The target is a MaoC-like domain-containing protein from Pseudomonadota.

Target sequence: MMAINVGDVIFRVEVPGSSPEAIALFSVATEDPNPIHVDPEFARECGFDQVIQQGPMTTAHFAQLLTKRFGIERLVSLDLAFTAPVFPNESLTMTATVVDVDDQIRLQLASVKASGVQTAKGTASIALKDD

Starting binder sequence: MEYRIKVIFEGLKKAKLPPLPFNFLLRLKSLAKNNEGFEVRIEEEIDGKVKTTTYYRKDNKLITKIEDAEGKIKIKEEELD

Backbone model:
Amino acid sequence: MMAINVGDVIFRVEVPGSSPEAIALFSVATEDPNPIHVDPEFARECGFDQVIQQGPMTTAHFAQLLTKRFGIERLVSLDLAFTAPVFPNESLTMTATVVDVDDQIRLQLASVKASGVQTAKGTASIALKDD
Amino acid sequence: MEYRIKVIFEGLKKAKLPPLPFNFLLRLKSLAKNNEGFEVRIEEEIDGKVKTTTYYRKDNKLITKIEDAEGKIKIKEEELD
């Protein structure tokens, strides 16, 4: 059993950008009526040059990465704040770093564009292995 | 803009998972099939307005309960095959 220590990087992964079509499909699948994700004219009226990706899509990528690393049974919670829009076809570097190991493993999460702009930050809690 | 999502996972056991690629919702049926006590609660907050979606298994169905910021509730049921 490998020890997990504060400061360990659990993953640093480049997640490929999503096409406008994938973003639209996600809205249908999640029943998200917000036009900012599917209507370029509406997005432009809101001040964006393109539709924007949903926060839940980023959340889903983190959940997938954490589940792959720890198993679904150890994933306790995931809490993200979204700090900048993600446009179609923008790849994101997603990182999880251990910030505490006590009754649970606490991770700091970050999602960053190639430009260096942070699009999401937050935390995840992971149950210790026998739980 | 203040935009946060919190997801809480309860009652999940070791599951034979397909990964969650980029559509978190599409994987919930697989989780529900493999976890009788399953519950996932998602709290989405945009500018102080919170929408809560709860997914759980009841009687071989995936139940989706959505409560919007005004307290209005919508319930959807899907059979698990």

All structures and effects described here come from a model's prediction and assessment of the interface, and none is measured.

## Variant 1: L26->M

The binder mutation L26->M is computed to be unfavorable. L26, in the binder's first helix, rests against target A29. With the more flexible methionine, the model cannot place the binder reliably, so the cause is unclear.

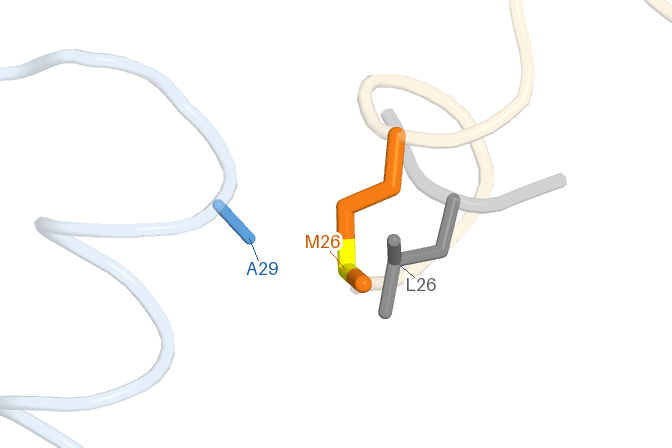
L26->M beside target A29, with the old side chain gray, the new one orange and target residues blue. These views use one predicted model apiece and draw its polar contacts as dashes; the text counts only contacts that most of the models share.

## Variant 2: P21->H

With P21->H, predicted affinity decreases. This binder loop proline only grazes target H61 and Q64, and the variant's position is uncertain. Histidine's larger, polar ring may be awkward to accommodate here.

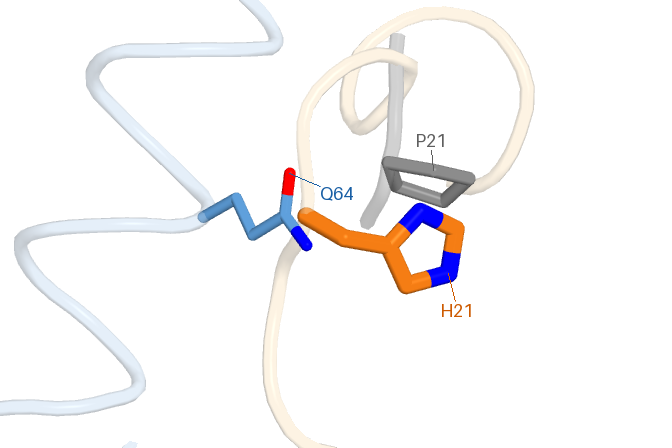
P21->H near target Q64, overlaid on the earlier pose.

## Variant 3: I5->N

I5->N lowers predicted affinity. In the binder's first strand, I5 contacts target G55, P56 and F82. Asparagine keeps the F82 contact and a backbone hydrogen bond to target L80, and adds a hydrogen bond to target T59. That apparently fails to repay the lost nonpolar packing against G55 and P56.

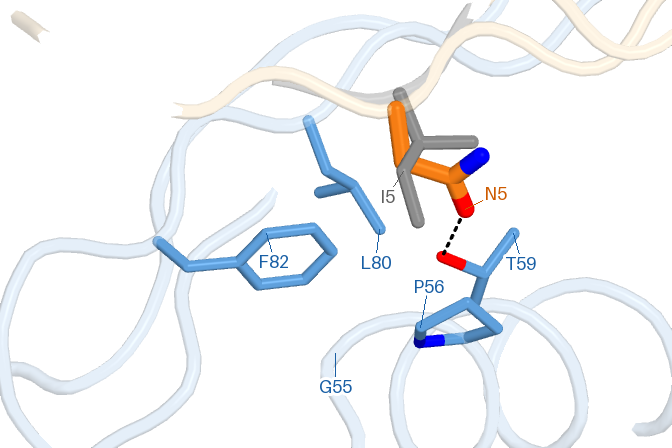
I5->N among target G55, P56, T59, L80 and F82.

## Variant 4: Y3->P, L12->M, L17->W

Together, Y3->P, L12->M and L17->W are computed to be unfavorable. Binder Y3 forms a backbone hydrogen bond with target F82, while loop residues L12 and L17 touch target I72 and, faintly, T67. No reliable complex emerges. Proline lacks the amide hydrogen used in strand pairing, making it a suspect, but the three effects cannot be separated.

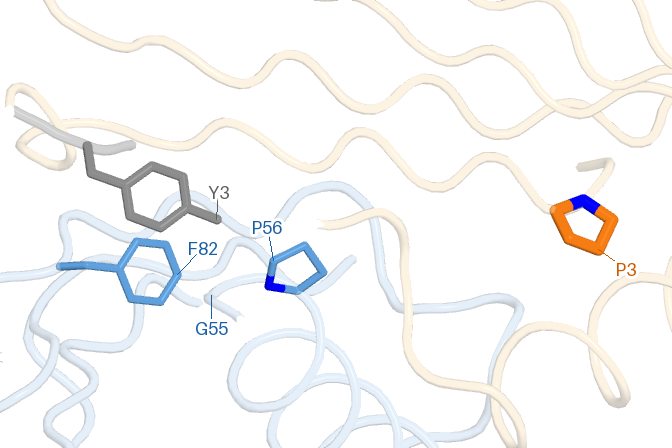
Y3->P near target G55, P56 and F82, overlaid on the earlier pose.

## Variant 5: R4->Y

Predicted affinity falls sharply with R4->Y. On the binder's first strand, R4 forms a salt bridge with target D79 and lies against A81. The variant has no dependable placement, plausibly because neutral tyrosine cannot replace that charge pair.

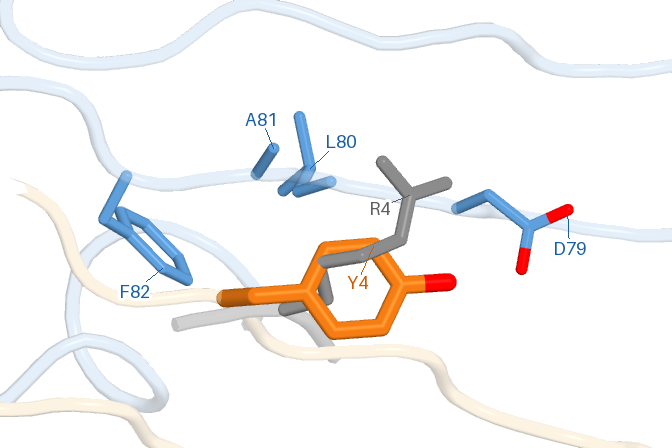
R4->Y with target D79, L80, A81 and F82.

## Variant 6: Y3->A

Y3->A is computed to be strongly unfavorable. Binder Y3 covers target G55 and F82 and hydrogen-bonds to the G55 backbone. Alanine could still pair as a strand, yet the docking becomes uncertain, suggesting that the aromatic side chain itself matters.

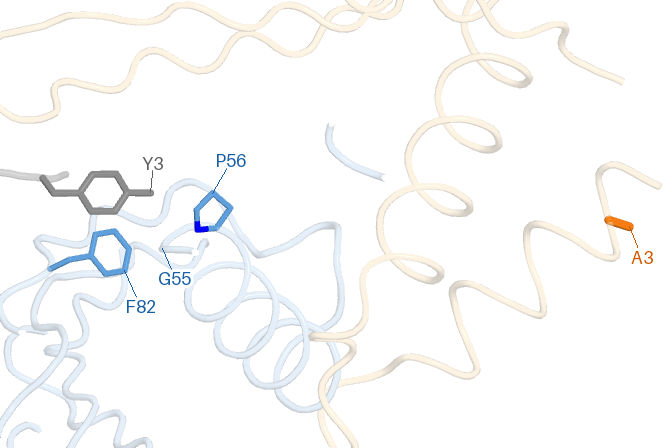
Y3->A near target G55, P56 and F82, overlaid on the earlier pose.

## Variant 7: I5->L, P21->V, F24->Y

Combining I5->L, P21->V and F24->Y decreases predicted affinity. The mutations reshape the binder side chain at target P56 and F82, loosen the loop near Q64, and add a hydroxyl to the helix residue contacting A63. With no trustworthy structure, none can be singled out.

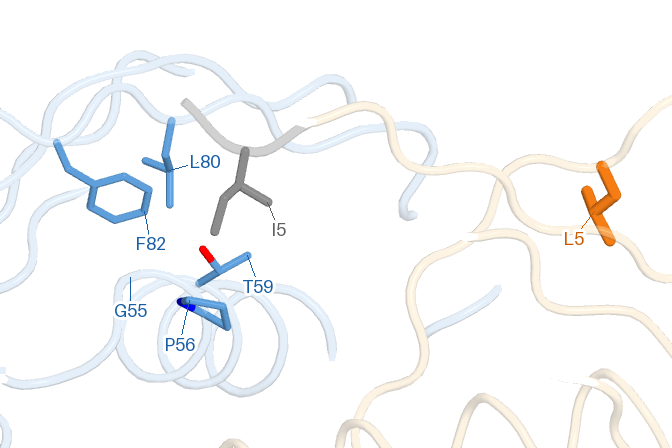
I5->L among target G55, P56, T59, L80 and F82, overlaid on the earlier pose.

## Variant 8: F9->T, K14->N, P21->S

F9->T, K14->N and P21->S bring a large drop in predicted affinity. Binder F9 sits against target L75 and V76, whereas K14 and P21 make only glancing contacts. Losing the phenyl ring could explain why the model finds no clear placement, though that mutation is not isolated.

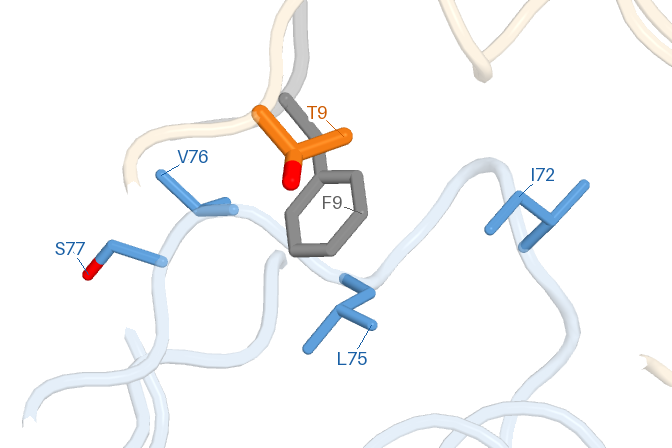
F9->T near target I72, L75, V76 and S77, overlaid on the earlier pose.

## Variant 9: V7->I

Predicted affinity increases greatly with V7->I, and this variant becomes the current lead. Both binder residues suit a strand and make the same backbone hydrogen bond to target L78. Elsewhere, binder Y3 gains contact with target P56, I5 leaves target G55, and binder K76 loses its salt bridge to target E31. The extra methyl group may help seat the strand, but the contacts do not explain so large a gain.

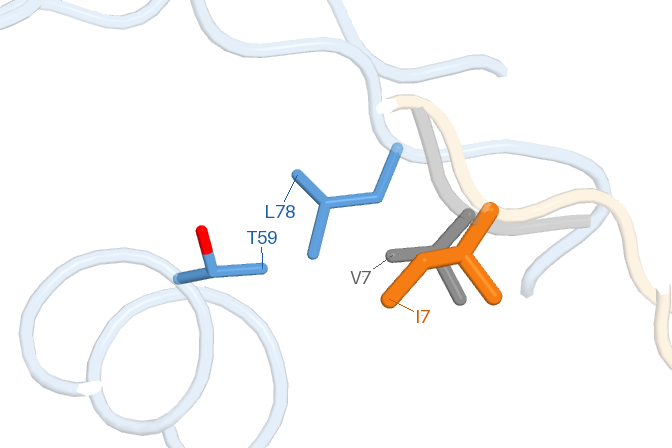
V7->I with target T59 and L78.

## Variant 10: L26->M

On the current lead, L26->M leaves predicted affinity essentially unchanged and is not kept. Binder L26 now only brushes target A29, while methionine reaches target F26, A29 and T30. Added contact need not bring a benefit, and the contrast with variant 1 suggests that background matters.

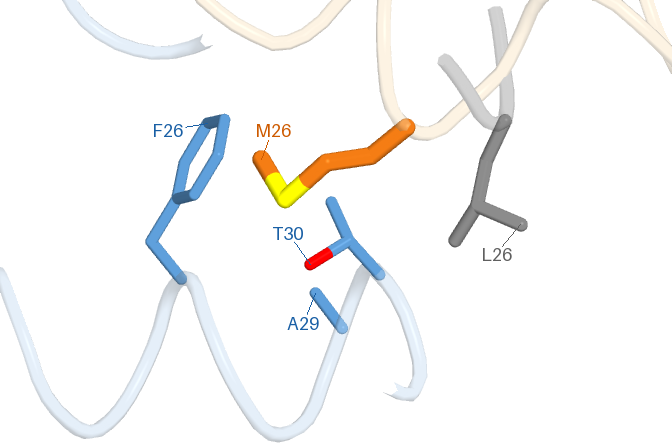
L26->M against target F26, A29 and T30.

## Variant 11: I8->T, L17->I, P21->I

The set I8->T, L17->I and P21->I is computed to be very unfavorable. Binder position 8 still skims target V76 and S77, and position 21 loses its faint touch on Q64. Binder I17 and F24 gain target I72, L12 gains E73, and F24 leaves A60. Three β-branched substitutions might shift the binder's backbone, but these contacts identify no culprit.

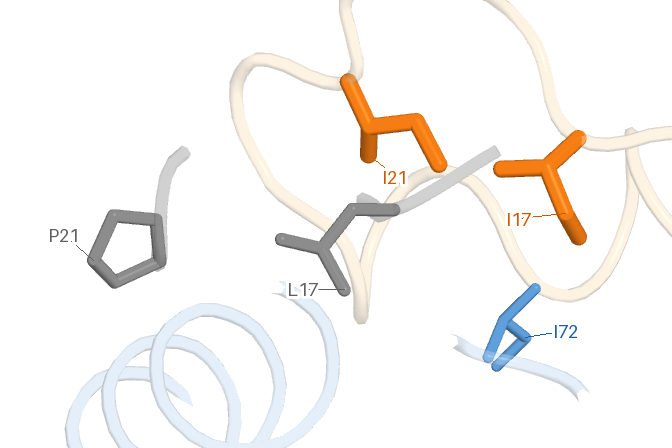
L17->I and P21->I with target I72, the old binder overlaid on the new pose.

## Variant 12: P21->G

P21->G is computed to be about neutral and is not retained. Glycine lightly touches target A60 and Q64, where proline grazed Q64, and binder L12 gains target E73. The proline ring appears dispensable in this background.

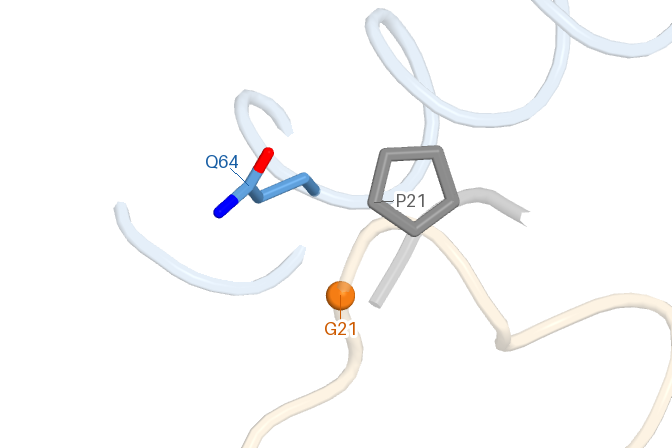
P21->G near target Q64, the old binder overlaid on the new pose.

## Variant 13: I5->L, K13->E, P21->G

With I5->L, K13->E and P21->G, predicted affinity rises, and all three enter the current lead. Binder L5 keeps target P56, F82 and the L80 backbone bond, and also reaches T59. Binder E13 and G21 make no lasting contact, while L12 moves from target I72 to E73 and L75.

P21->G was neutral alone, so leucine's fit or the charge reversal may be responsible, though neither is isolated. I5->L also appeared in variant 7, so it does not guarantee a gain.

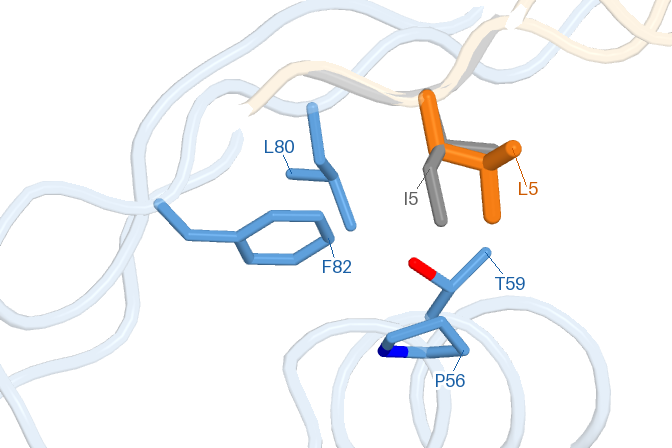
I5->L among target P56, T59, L80 and F82.

## Variant 14: L20->W

L20->W cuts predicted affinity steeply. In the binder loop, L20 nestles against target T67 and I72 and hydrogen-bonds to T67 through its backbone. Tryptophan retains only a slight touch on T67, and binder L25 replaces F24 against target T59 and A60. The indole is probably too bulky for the loop to sit as before.

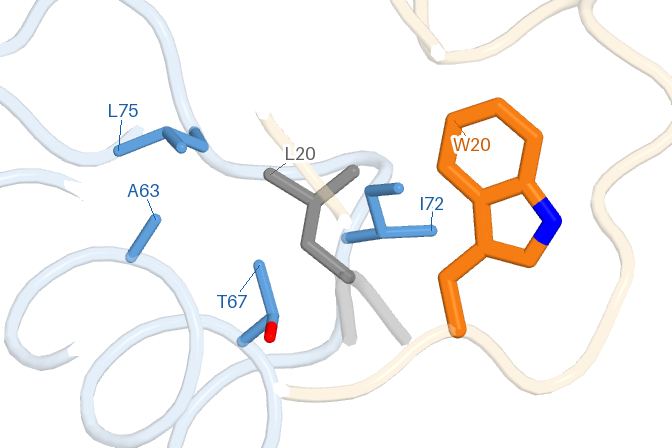
L20->W near target A63, T67, I72 and L75.

## Variant 15: L20->I

L20->I is computed to be favorable and joins the current lead. Isoleucine preserves the backbone bond to target T67 but gives up leucine's packing. Binder F9 and F24 now meet target I72, and F24 reaches L75, while the contacts of F9 with V76, L12 with L75 and F24 with T59 fade. The compact side chain may leave room for the aromatic rings while keeping the loop anchored.

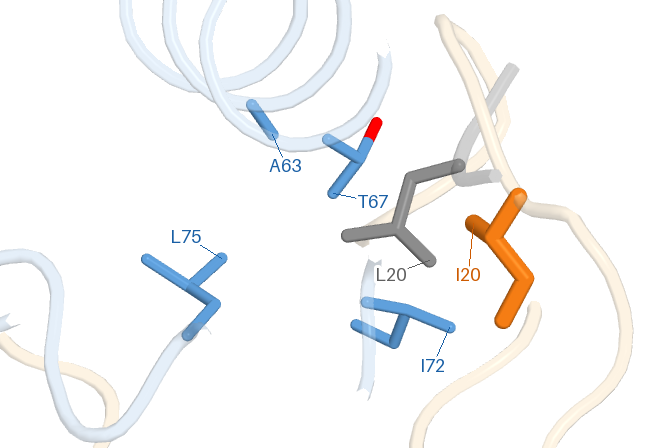
L20->I near target A63, T67, I72 and L75.

## Variant 16: L5->A

A large decrease in predicted affinity follows L5->A. Binder L5 fills the space by target P56, T59 and F82, and with alanine the complex is no longer reliably modelled. Together with the asparagine result, this suggests a need for nonpolar bulk.

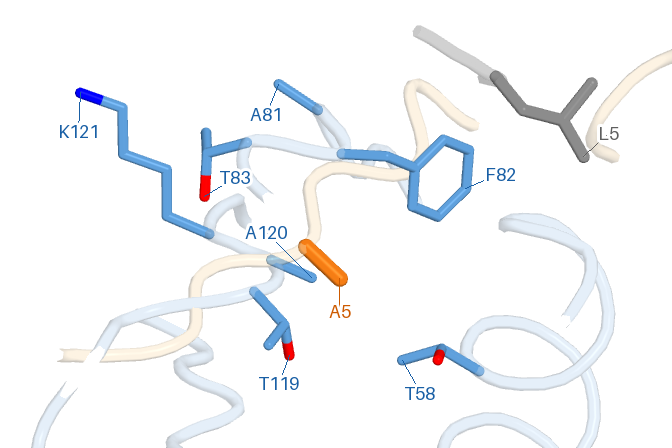
L5->A with target residues including A81, F82 and T83, overlaid on the earlier pose.

## Variant 17: L17->T

L17->T is computed to be markedly unfavorable. Binder L17 leans on target I72, a contact the smaller, polar threonine does not hold. Binder F9 shifts from I72 to V76, L12 leaves V76, and I20 loses its bond to target T67. Leucine may therefore brace the whole loop.

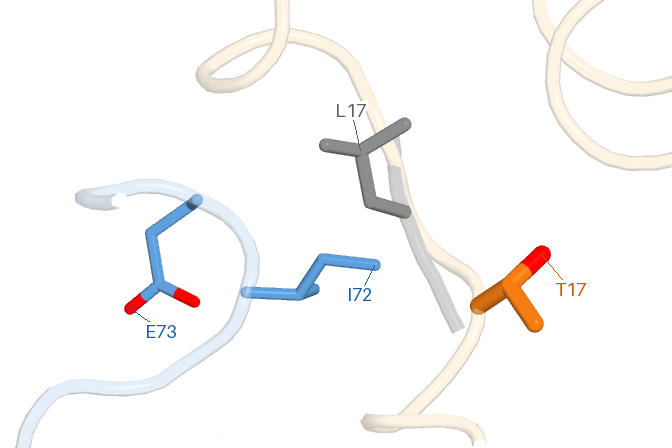
L17->T near target I72 and E73.

## The final design

The best design is variant 15, carrying I5->L, V7->I, K13->E, L20->I and P21->G. Its interface is modelled with confidence, and its predicted affinity is far above that of the start.

Final sequence: MEYRLKIIFEGLEKAKLPPIGFNFLLRLKSLAKNNEGFEVRIEEEIDGKVKTTTYYRKDNKLITKIEDAEGKIKIKEEELD

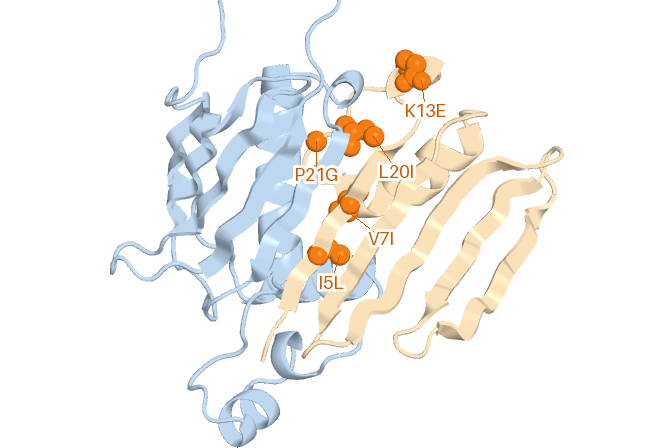
The final complex, with the target pale blue, the binder pale orange and side chains that differ from the start as orange spheres.

## What this target wants

The predictions favor a binder strand whose positions 3, 5, 7 and 9 pair through the backbone with target F82, L80, L78 and V76. Along it, they favor tyrosine at 3 and a sizeable aliphatic residue at 5, both against target P56 and F82, a positive charge at 4 facing target D79, and isoleucine over valine at 7.

Around target I72, the modelled interface relies on nonpolar binder residues: L17 and, with less direct evidence, F9 and F24. Isoleucine is preferred at 20, where the backbone bonds to target T67. Binder F22, L25 and L26 extend the nonpolar surface, although F22 and L25 are never varied.

The predictions disfavor alanine at binder positions 3 and 5, the polar replacements tried at 5 and 17, loss of the charge at 4, and bulky rings at 20 or 21, where glycine is tolerated.